# Nanobody mutations at a cytidine deaminase interface

The target was cytidine deaminase from Spiroplasma.

Target sequence: MKKEIIFEKLKLLLKNAYVPYSKFPVSCIVFLKDGTEVRGVNVENAAFPSGICAERVALPQVFAMGYNKNDIESLAIMTSSKGFGSPCGMCRQFMSELFDKNVDIEMFNIDKYLGKFTIDDFLPYQFSSKELK

Starting nanobody sequence: QVQLQESGGGLVQAGGSLRLSCAASGRTFSDLLVGWFRQAPGKEREFVAAVFVETGATYNADSVKGRFTISRDNAKNTVSLQMNSLKPEDTAVYYCAAERVFAITSKYWEYWGQGTQVTVSS

Predicted starting complex, target first:
């Protein structure tokens, strides 16, 4: 899919975010291997720890629809920043449970495509199920 | 669901013009990304142009840039492809396609029309 089309989809989604406190919308699209797209936007809370990032809105829906983590091809994230806005630590940990290194994470800001990353680029020493033994 | 019906194909001389139309039926035209693809015999289907109905933002393939213009008509729920300066290499079956942009989930180009033949003679 052309990066320009993904950019416009993400930009249109930003308008649906609930961000009365930060005024910093984030949008996300999960691309499944069968061509299904699953969307999320951030939803803030006055008690900030109760807010939910765009990735954590989109990814649970994949499972609710009957897919599993192996069906995930890539994820695209747009922040409303003009710089590089990366996923927060909680969102990185959430994604690390679901993504292997083959899952592309495509980052956008409000102006442009920033590049393609993997979860290892954001969380190189991940907490994993191996830590729970 | 969304149904798509193409019209306006035909035979045209090189250098000529043709206007394709795609009528969309369904609940919410403004929620669509609508595009045109084409497929010449023995070749893969290729992207031509697309428009986001909500904003009017458009995207063209490099091979048709400056010659083809995609547009929308919200009153008629149609998307048109104005094709100018046609070349024999533009000969193909042209397909209208669409996807839902604001749906919680969608498929990439989930709806397709039947196609309309465009033939450009030299």
């Amino acid at each position: 899919m052309k990066k320009e089309i993904i950019f416009e989809k993400l930009k249109l989604l930003l308008k649906n975010a609930y961000v009365p406190y930060s005024k910093f919308p984030v949008s996300c699209i999960v691309f499944l291997k069968d061509g299904t797209e699953v969307r999320g936007v951030n939803v803030e809370n006055a008690a900030f720890p109760s807010g939910i990032c765009a990735e954590r809105v989109a990814l649970p829906q994949v499972f609710a629809m009957g897919y599993n983590k192996n069906d995930i091809e890539s994820l695209a994230i747009m922040t409303s920043s003009k710089g590089f806005g990366s996923p927060c630590g909680m969102c990185r940990q959430f994604m690390s449970e679901l993504f292997d290194k083959n899952v592309d994470i495509e980052m956008f800001n409000i102006d442009k495509y920033l590049g393609k990353f993997t979860i290892d680029d954001f969380l190189p020493y991940q907490f994993s199920s191996k830590e729970l033994k | 669901q969304v149904q798509l019906q193409e019209s306006g194909g035909g035979l045209v001389q090189a250098g000529g013009s043709l206007r394709l139309s795609c009528a969309a039926s369904g609940r919410t035209f403004s929620d669509l990304l609508v595009g045109w693809f084409r497929q010449a015999p023995g070749k893969e289907r290729e992207f031509v142009a697309a428009v986001f109905v909500e904003t009017g933002a458009t995207y063209n393939a490099d091979s048709v840039k400056g010659r083809f213009t995609i547009s929308r008509d919200n009153a008629k729920n149609t998307v048109s492809l104005q094709m100018n300066s046609l070349k024999p290499e533009d000969t193909a079956v042209y397909y209208c396609a669409a996807e839902r942009v604001f749906a919680i989930t969608s498929k990439y180009w989930e709806y397709w029309g039947q196609g309309t033949q465009v033939t450009v003679s030299s």

The structures and binding effects described here, however plausible, were computed and not measured.

## Position 59 and the CDR3 loop

The first variant put phenylalanine in place of the binder's Tyr59 and asparagine in place of its Ala103. Computed against the template, meaning the best design so far, the pair was negative for binding. Tyr59, in CDR2, had rested on the target's helical Glu4, Ile5 and Glu8 and hydrogen-bonded to Glu8, while the backbone of Ala103, in CDR3, had bonded to target Arg39. Phenylalanine lacks tyrosine's hydroxyl, a possible cost, but the variant could not be placed reliably and neither mutation could be singled out.

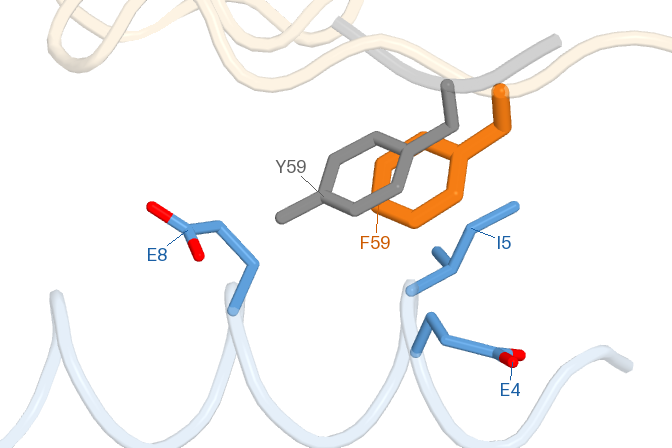
Phenylalanine (orange) in place of binder Tyr59 (gray), with target Glu4, Ile5 and Glu8 in blue. Only one of the repeated predictions is pictured each time, with dashes for its possible hydrogen bonds; some don't hold up in repeat predictions, and the text doesn't count them.

Next came aspartate in place of Tyr59 and methionine in place of Ile104. Of the two, template and variant, the better predicted binder was the template. Ile104 had paired backbone to backbone with target Arg39, and the new contacts were uncertain. Aspartate would trade an aromatic ring for a negative charge near target Glu4 and Glu8, a plausible liability, though methionine may have contributed.

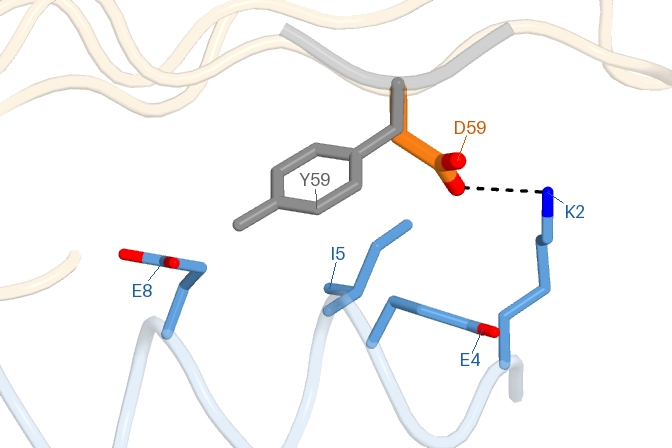
Aspartate in place of binder Tyr59, with target Lys2, Glu4, Ile5 and Glu8.

Isoleucine in place of both Ala103 and Tyr108 rendered the nanobody less potent in predicted binding. Tyr108, in CDR3, had lain against target Met1 and shared a backbone hydrogen bond with target Gly35. Isoleucine branches close to the main chain and might have disturbed the loop, but no trustworthy structure emerged to explain the loss.

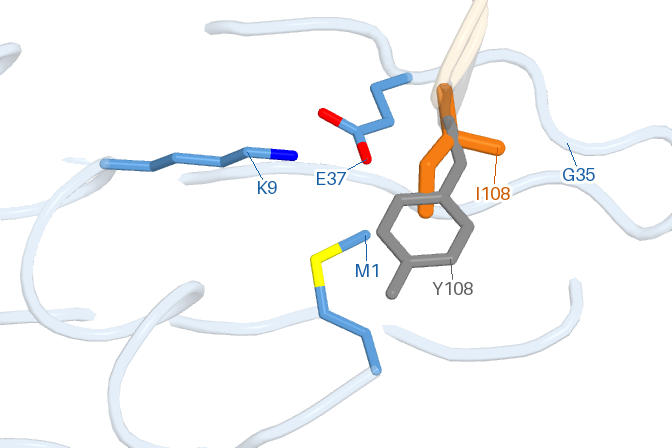
Isoleucine in place of binder Tyr108, with target Met1, Lys9, Gly35 and Glu37.

With lysine alone in place of Ser106, binding was expected to weaken greatly. This CDR3 serine had paired its backbone with Glu37 on a target strand and also hydrogen-bonded to target Arg39. The variant's placement was unresolved, but a long, positive side chain probably fitted poorly so near the strand and its arginine.

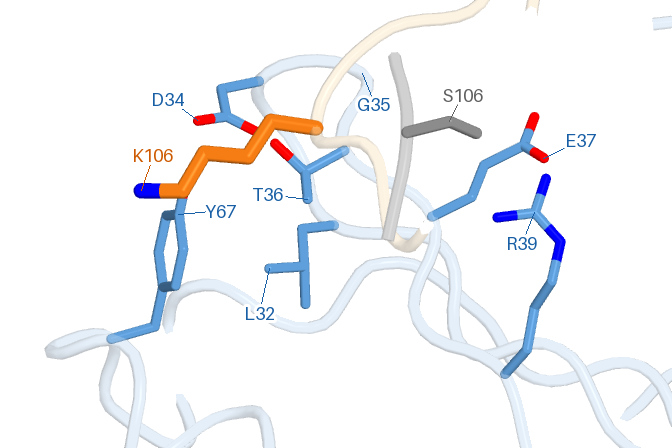
Lysine in place of binder Ser106, overlaid on the template's pose, with target residues including Thr36, Glu37 and Arg39.

Phenylalanine in place of Val101, together with glutamine in place of Ser106, was computed to be strongly negative for binding relative to the template. Val101 had bonded to target Arg39 through its backbone. Both mutations added bulk where the binder's main chain approached the target, so crowding was a reasonable guess, although the new contacts could not be established.

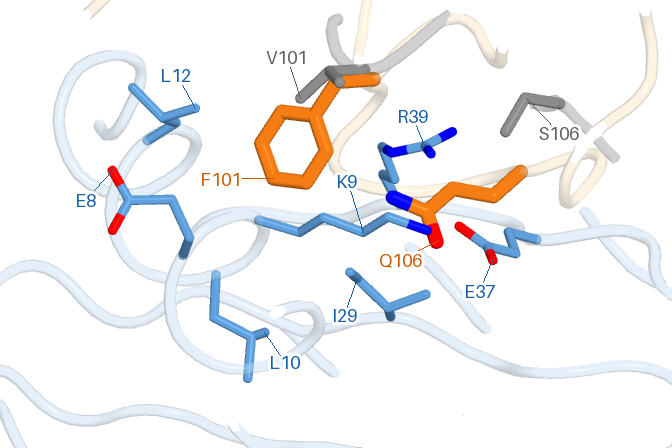
Phenylalanine in place of binder Val101 and glutamine in place of Ser106, overlaid on the template's pose, with target residues including Lys9, Leu12, Glu37 and Arg39.

## CDR2 and the target helix

The next variant carried serine in place of Thr55. Between it and the template, the predictions preferred the variant as a binder. Thr55 had leaned on target Leu12, whereas serine hydrogen-bonded to target Glu8 on the same helix. Losing the methyl group may have freed the hydroxyl to turn toward the carboxylate. This variant became the template.

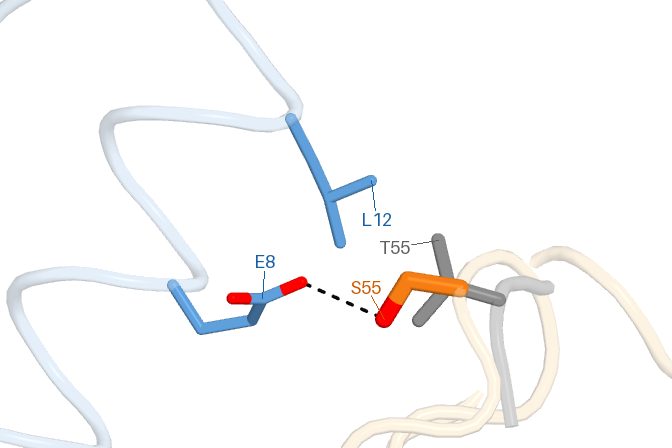
Serine in place of binder Thr55, with target Glu8 and Leu12.

Glutamine in place of Leu33 and asparagine in place of Tyr59 made the modelled binder far less potent. Leu33, in CDR1, had only grazed target Ile5 and Lys9. In this template, Tyr59 had covered target Glu4 and Ile5 and hydrogen-bonded to the Glu4 backbone. No dependable arrangement was found for the variant. Asparagine was probably too short to do the tyrosine's work, though the CDR1 mutation could also have mattered.

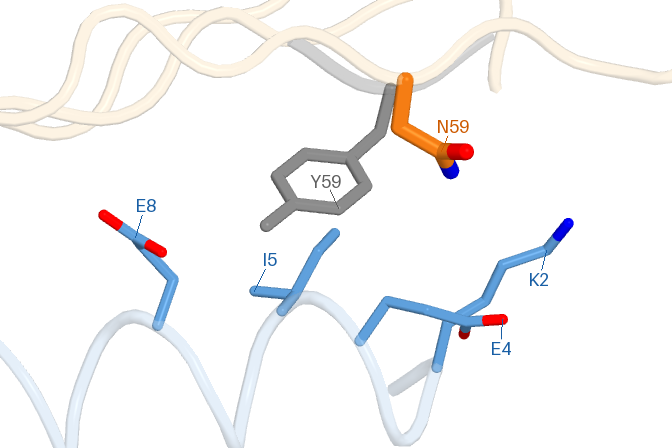
Asparagine in place of binder Tyr59, overlaid on the template's pose, with target Lys2, Glu4, Ile5 and Glu8.

When tryptophan was put in place of Phe52 and serine in place of Lys107, the predicted hold on the target weakened sharply. Phe52 had nestled among Ile5, Glu8, Lys9 and Leu12 of the target helix, while Lys107 had merely brushed target Asp34, Gly35 and Thr36. The larger ring may not have fitted that patch, but with paired mutations and an uncertain structure, the cause stayed open.

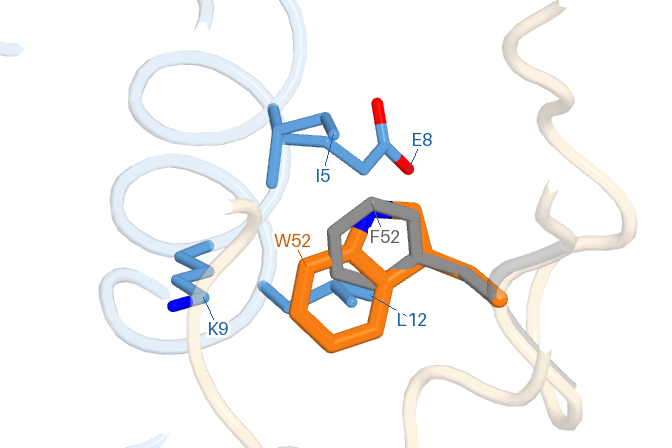
Tryptophan in place of binder Phe52, overlaid on the template's pose, with target Ile5, Glu8, Lys9 and Leu12.

## CDR3 along the target strand

Compared with the template, glutamate in place of Ile104 and tyrosine in place of Ser106 came out heavily negative for computed binding. The original residues had paired their backbones with target Arg39 and Glu37, respectively. Although glutamate could in principle attract the arginine, the variant had no well-defined position on the target. The result was again consistent with limited room at binder position 106.

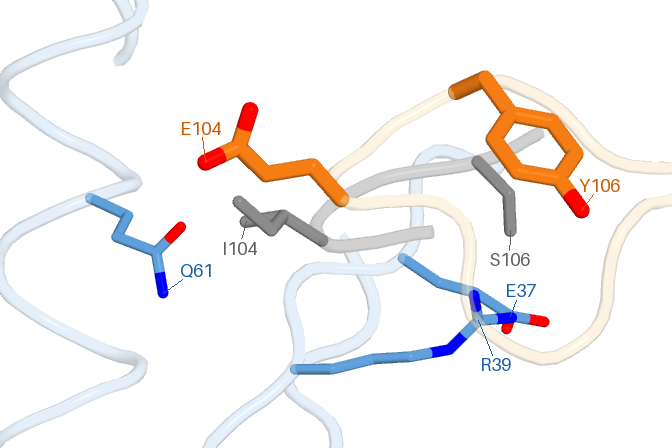
Tyrosine in place of binder Ser106 and glutamate in place of Ile104, with target Glu37, Arg39 and Gln61.

Another variant had threonine in place of Ile104 and isoleucine in place of Thr105. Of the two designs, the variant was predicted to bind better. Position 104 kept its backbone bond with target Arg39, and position 105 still sat against target Val38 and Met65. Isoleucine plausibly suited those nonpolar partners better than threonine had, although its share could not be separated from that of Thr104. Both mutations were carried forward.

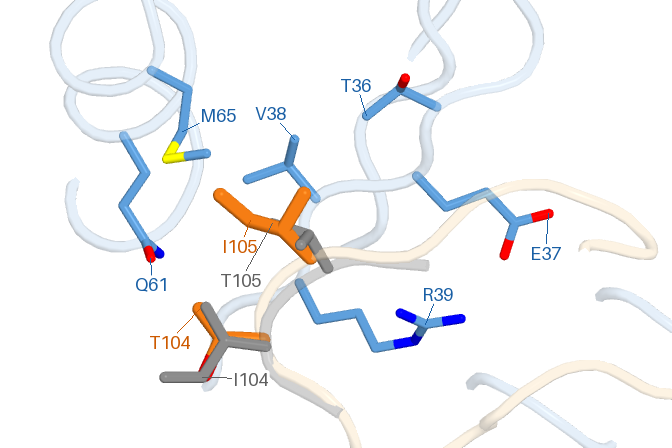
Isoleucine in place of binder Thr105 and threonine in place of Ile104, with target residues including Val38, Arg39 and Met65.

Isoleucine in place of Ala103, with isoleucine restored in place of Thr104, left the binder much less potent by prediction. Both positions kept their backbone bonds to target Arg39, and binder Val101 even gained contact with target Leu12. The contacts therefore did not explain the loss, and the template kept Ala103 and Thr104.

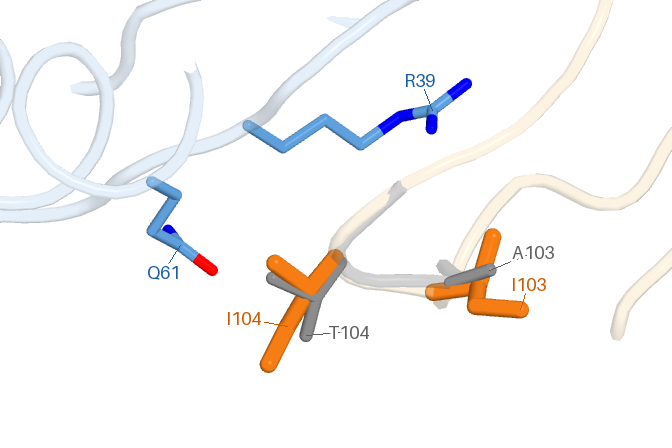
Isoleucine in place of both Thr104 and Ala103 of the binder, with target Arg39 and Gln61.

## Around the target's charged side chains

With valine in place of Ala57, binding was expected to persist essentially unchanged. Either CDR2 residue rested against target Glu8, and the extra methyl groups found no new partner. The position seemed to tolerate a little more bulk without profiting from it, and alanine stayed in the template.

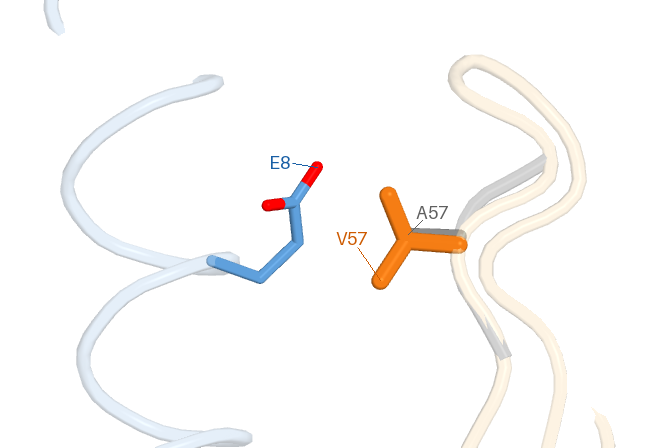
Valine in place of binder Ala57, with target Glu8.

Aspartate in place of Arg100 and glycine in place of Tyr108 were, in the computed comparison with the template, positive for binding. Asp100 kept the backbone bond to target Arg39, while Gly108 gave up the tyrosine's contacts with target Met1 and Gly35 and formed no lasting ones of its own. Elsewhere, binder Glu99 gained a salt bridge with target Arg39, binder Lys107 gained a hydrogen bond to target Tyr67, and binder Ser106 lost its bond to Arg39.

Reversing the charge at position 100 may have made the loop more welcoming to the target's arginine, and glycine may have let it settle differently. Neither mutation was tried alone, and both entered the template.

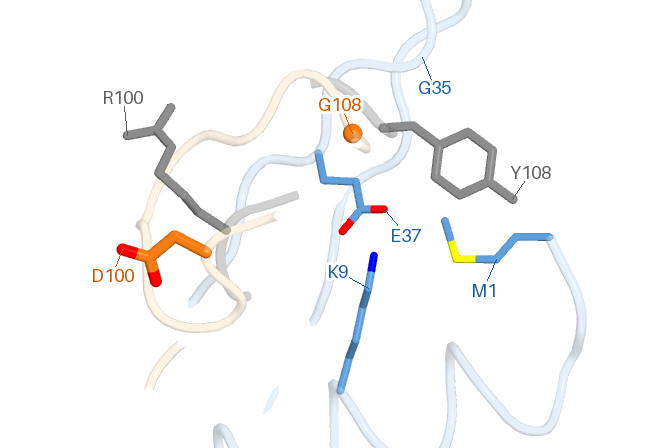
Glycine in place of binder Tyr108 and aspartate in place of Arg100, with target Met1, Lys9, Gly35 and Glu37.

Glutamate in place of Ser55 was then combined with glycine in place of Ile105. The better modelled binder of the two was the template. Glu55 reached target Leu12 and formed a salt bridge with target Lys15, but it exchanged serine's hydrogen bond to target Glu8 for a close approach of like charges. Gly105 paired with the backbone of target Glu37 but had no side chain to cover target Val38 and Met65.

The binder's Val101 gained contact with target Lys9 and Leu12, as did its Phe102 with target Asn16, while its Asp100 and Thr104 lost their backbone bonds to target Arg39 and its Glu54 came off Leu12. The gains apparently did not repay the losses.

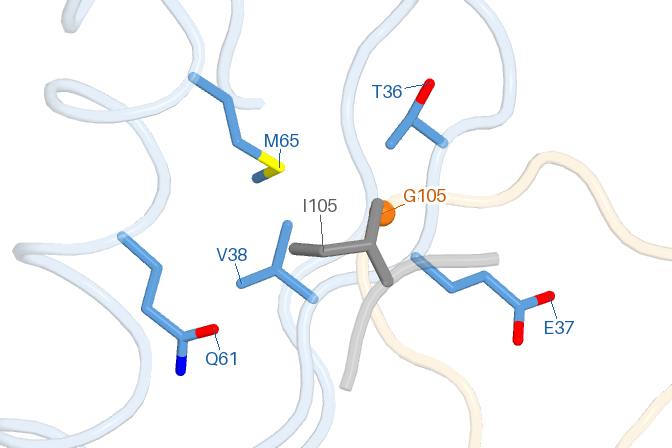
Glycine in place of binder Ile105, with target Thr36, Glu37, Val38, Gln61 and Met65.

## The middle of CDR3

Asparagine alone in place of Ser106 rendered the nanobody far less potent in modelled binding. The backbone bond with target Glu37 survived, and the new side chain pressed on target Arg39, while neighbouring binder Lys107 lost its hydrogen bond to target Thr36. Even a modest, uncharged enlargement thus appeared to unsettle this site, suggesting that size mattered here regardless of charge.

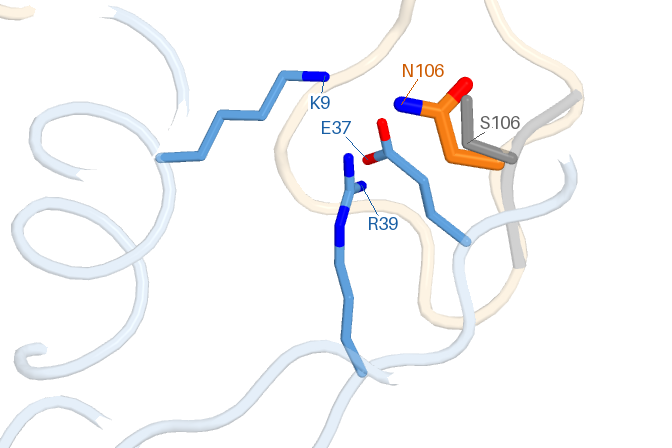
Asparagine in place of binder Ser106, with target Lys9, Glu37 and Arg39.

When tyrosine stood in place of Ala103 and phenylalanine in place of Ile105, binding was predicted to weaken. Tyr103 retained the backbone bond to target Arg39, and Phe105 still lay on target Val38 and Met65. These unchanged partners offered no clear explanation, though one or both rings may have fitted less neatly than the smaller side chains.

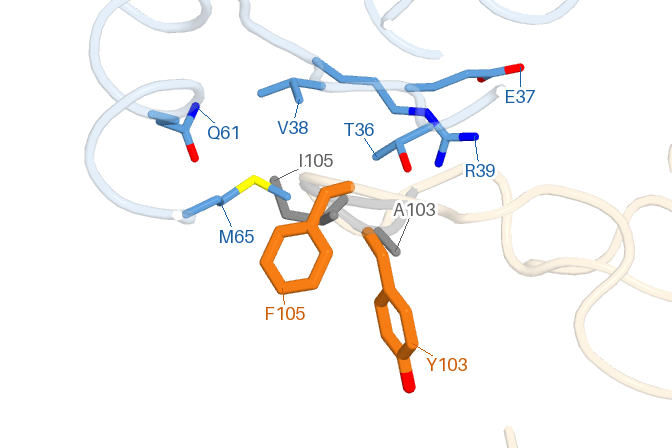
Phenylalanine in place of binder Ile105 and tyrosine in place of Ala103, with target residues including Val38, Arg39, Gln61 and Met65.

## The whole interface

The best design overall carried serine in place of Thr55, aspartate in place of Arg100, threonine in place of Ile104, isoleucine in place of Thr105 and glycine in place of Tyr108. It was predicted to bind far better than the starting nanobody, and its interface was modelled with confidence.

Final nanobody sequence: QVQLQESGGGLVQAGGSLRLSCAASGRTFSDLLVGWFRQAPGKEREFVAAVFVESGATYNADSVKGRFTISRDNAKNTVSLQMNSLKPEDTAVYYCAAEDVFATISKGWEYWGQGTQVTVSS

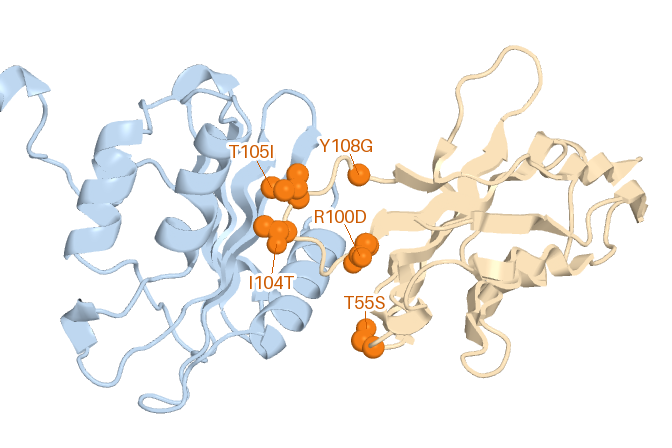
The whole final complex, with the target pale blue, the binder pale orange and the side chains that differ from the start as orange spheres.

Along the target helix, the predictions favored a binder that kept Phe52 against Ile5, Glu8, Lys9 and Leu12, and Tyr59 against Glu4 and Ile5, although both aromatics were only ever replaced alongside another mutation. They preferred a small hydrogen-bond donor, serine, at binder position 55 facing target Glu8, and accepted alanine or valine at 57. The binder's Glu54 and Phe102, never varied, also met this helix.

Along the target strand, they favored a CDR3 whose backbone bonded to target Arg39 through positions 100, 101, 103 and 104, and to target Glu37 through 106, with binder Glu99 bridging target Lys9 and Arg39. The preferred binder side chains were small at 103 and 106 and aliphatic at 105, over target Val38 and Met65. Thr104 with Ile105, and Asp100 with Gly108, were supported only as pairs. On the evidence of combined mutations, the predictions discouraged bulk at 103, glycine or phenylalanine at 105, and acidic residues at 55 or 59 near target Glu8. Most clearly, they disfavored every larger replacement tried for Ser106.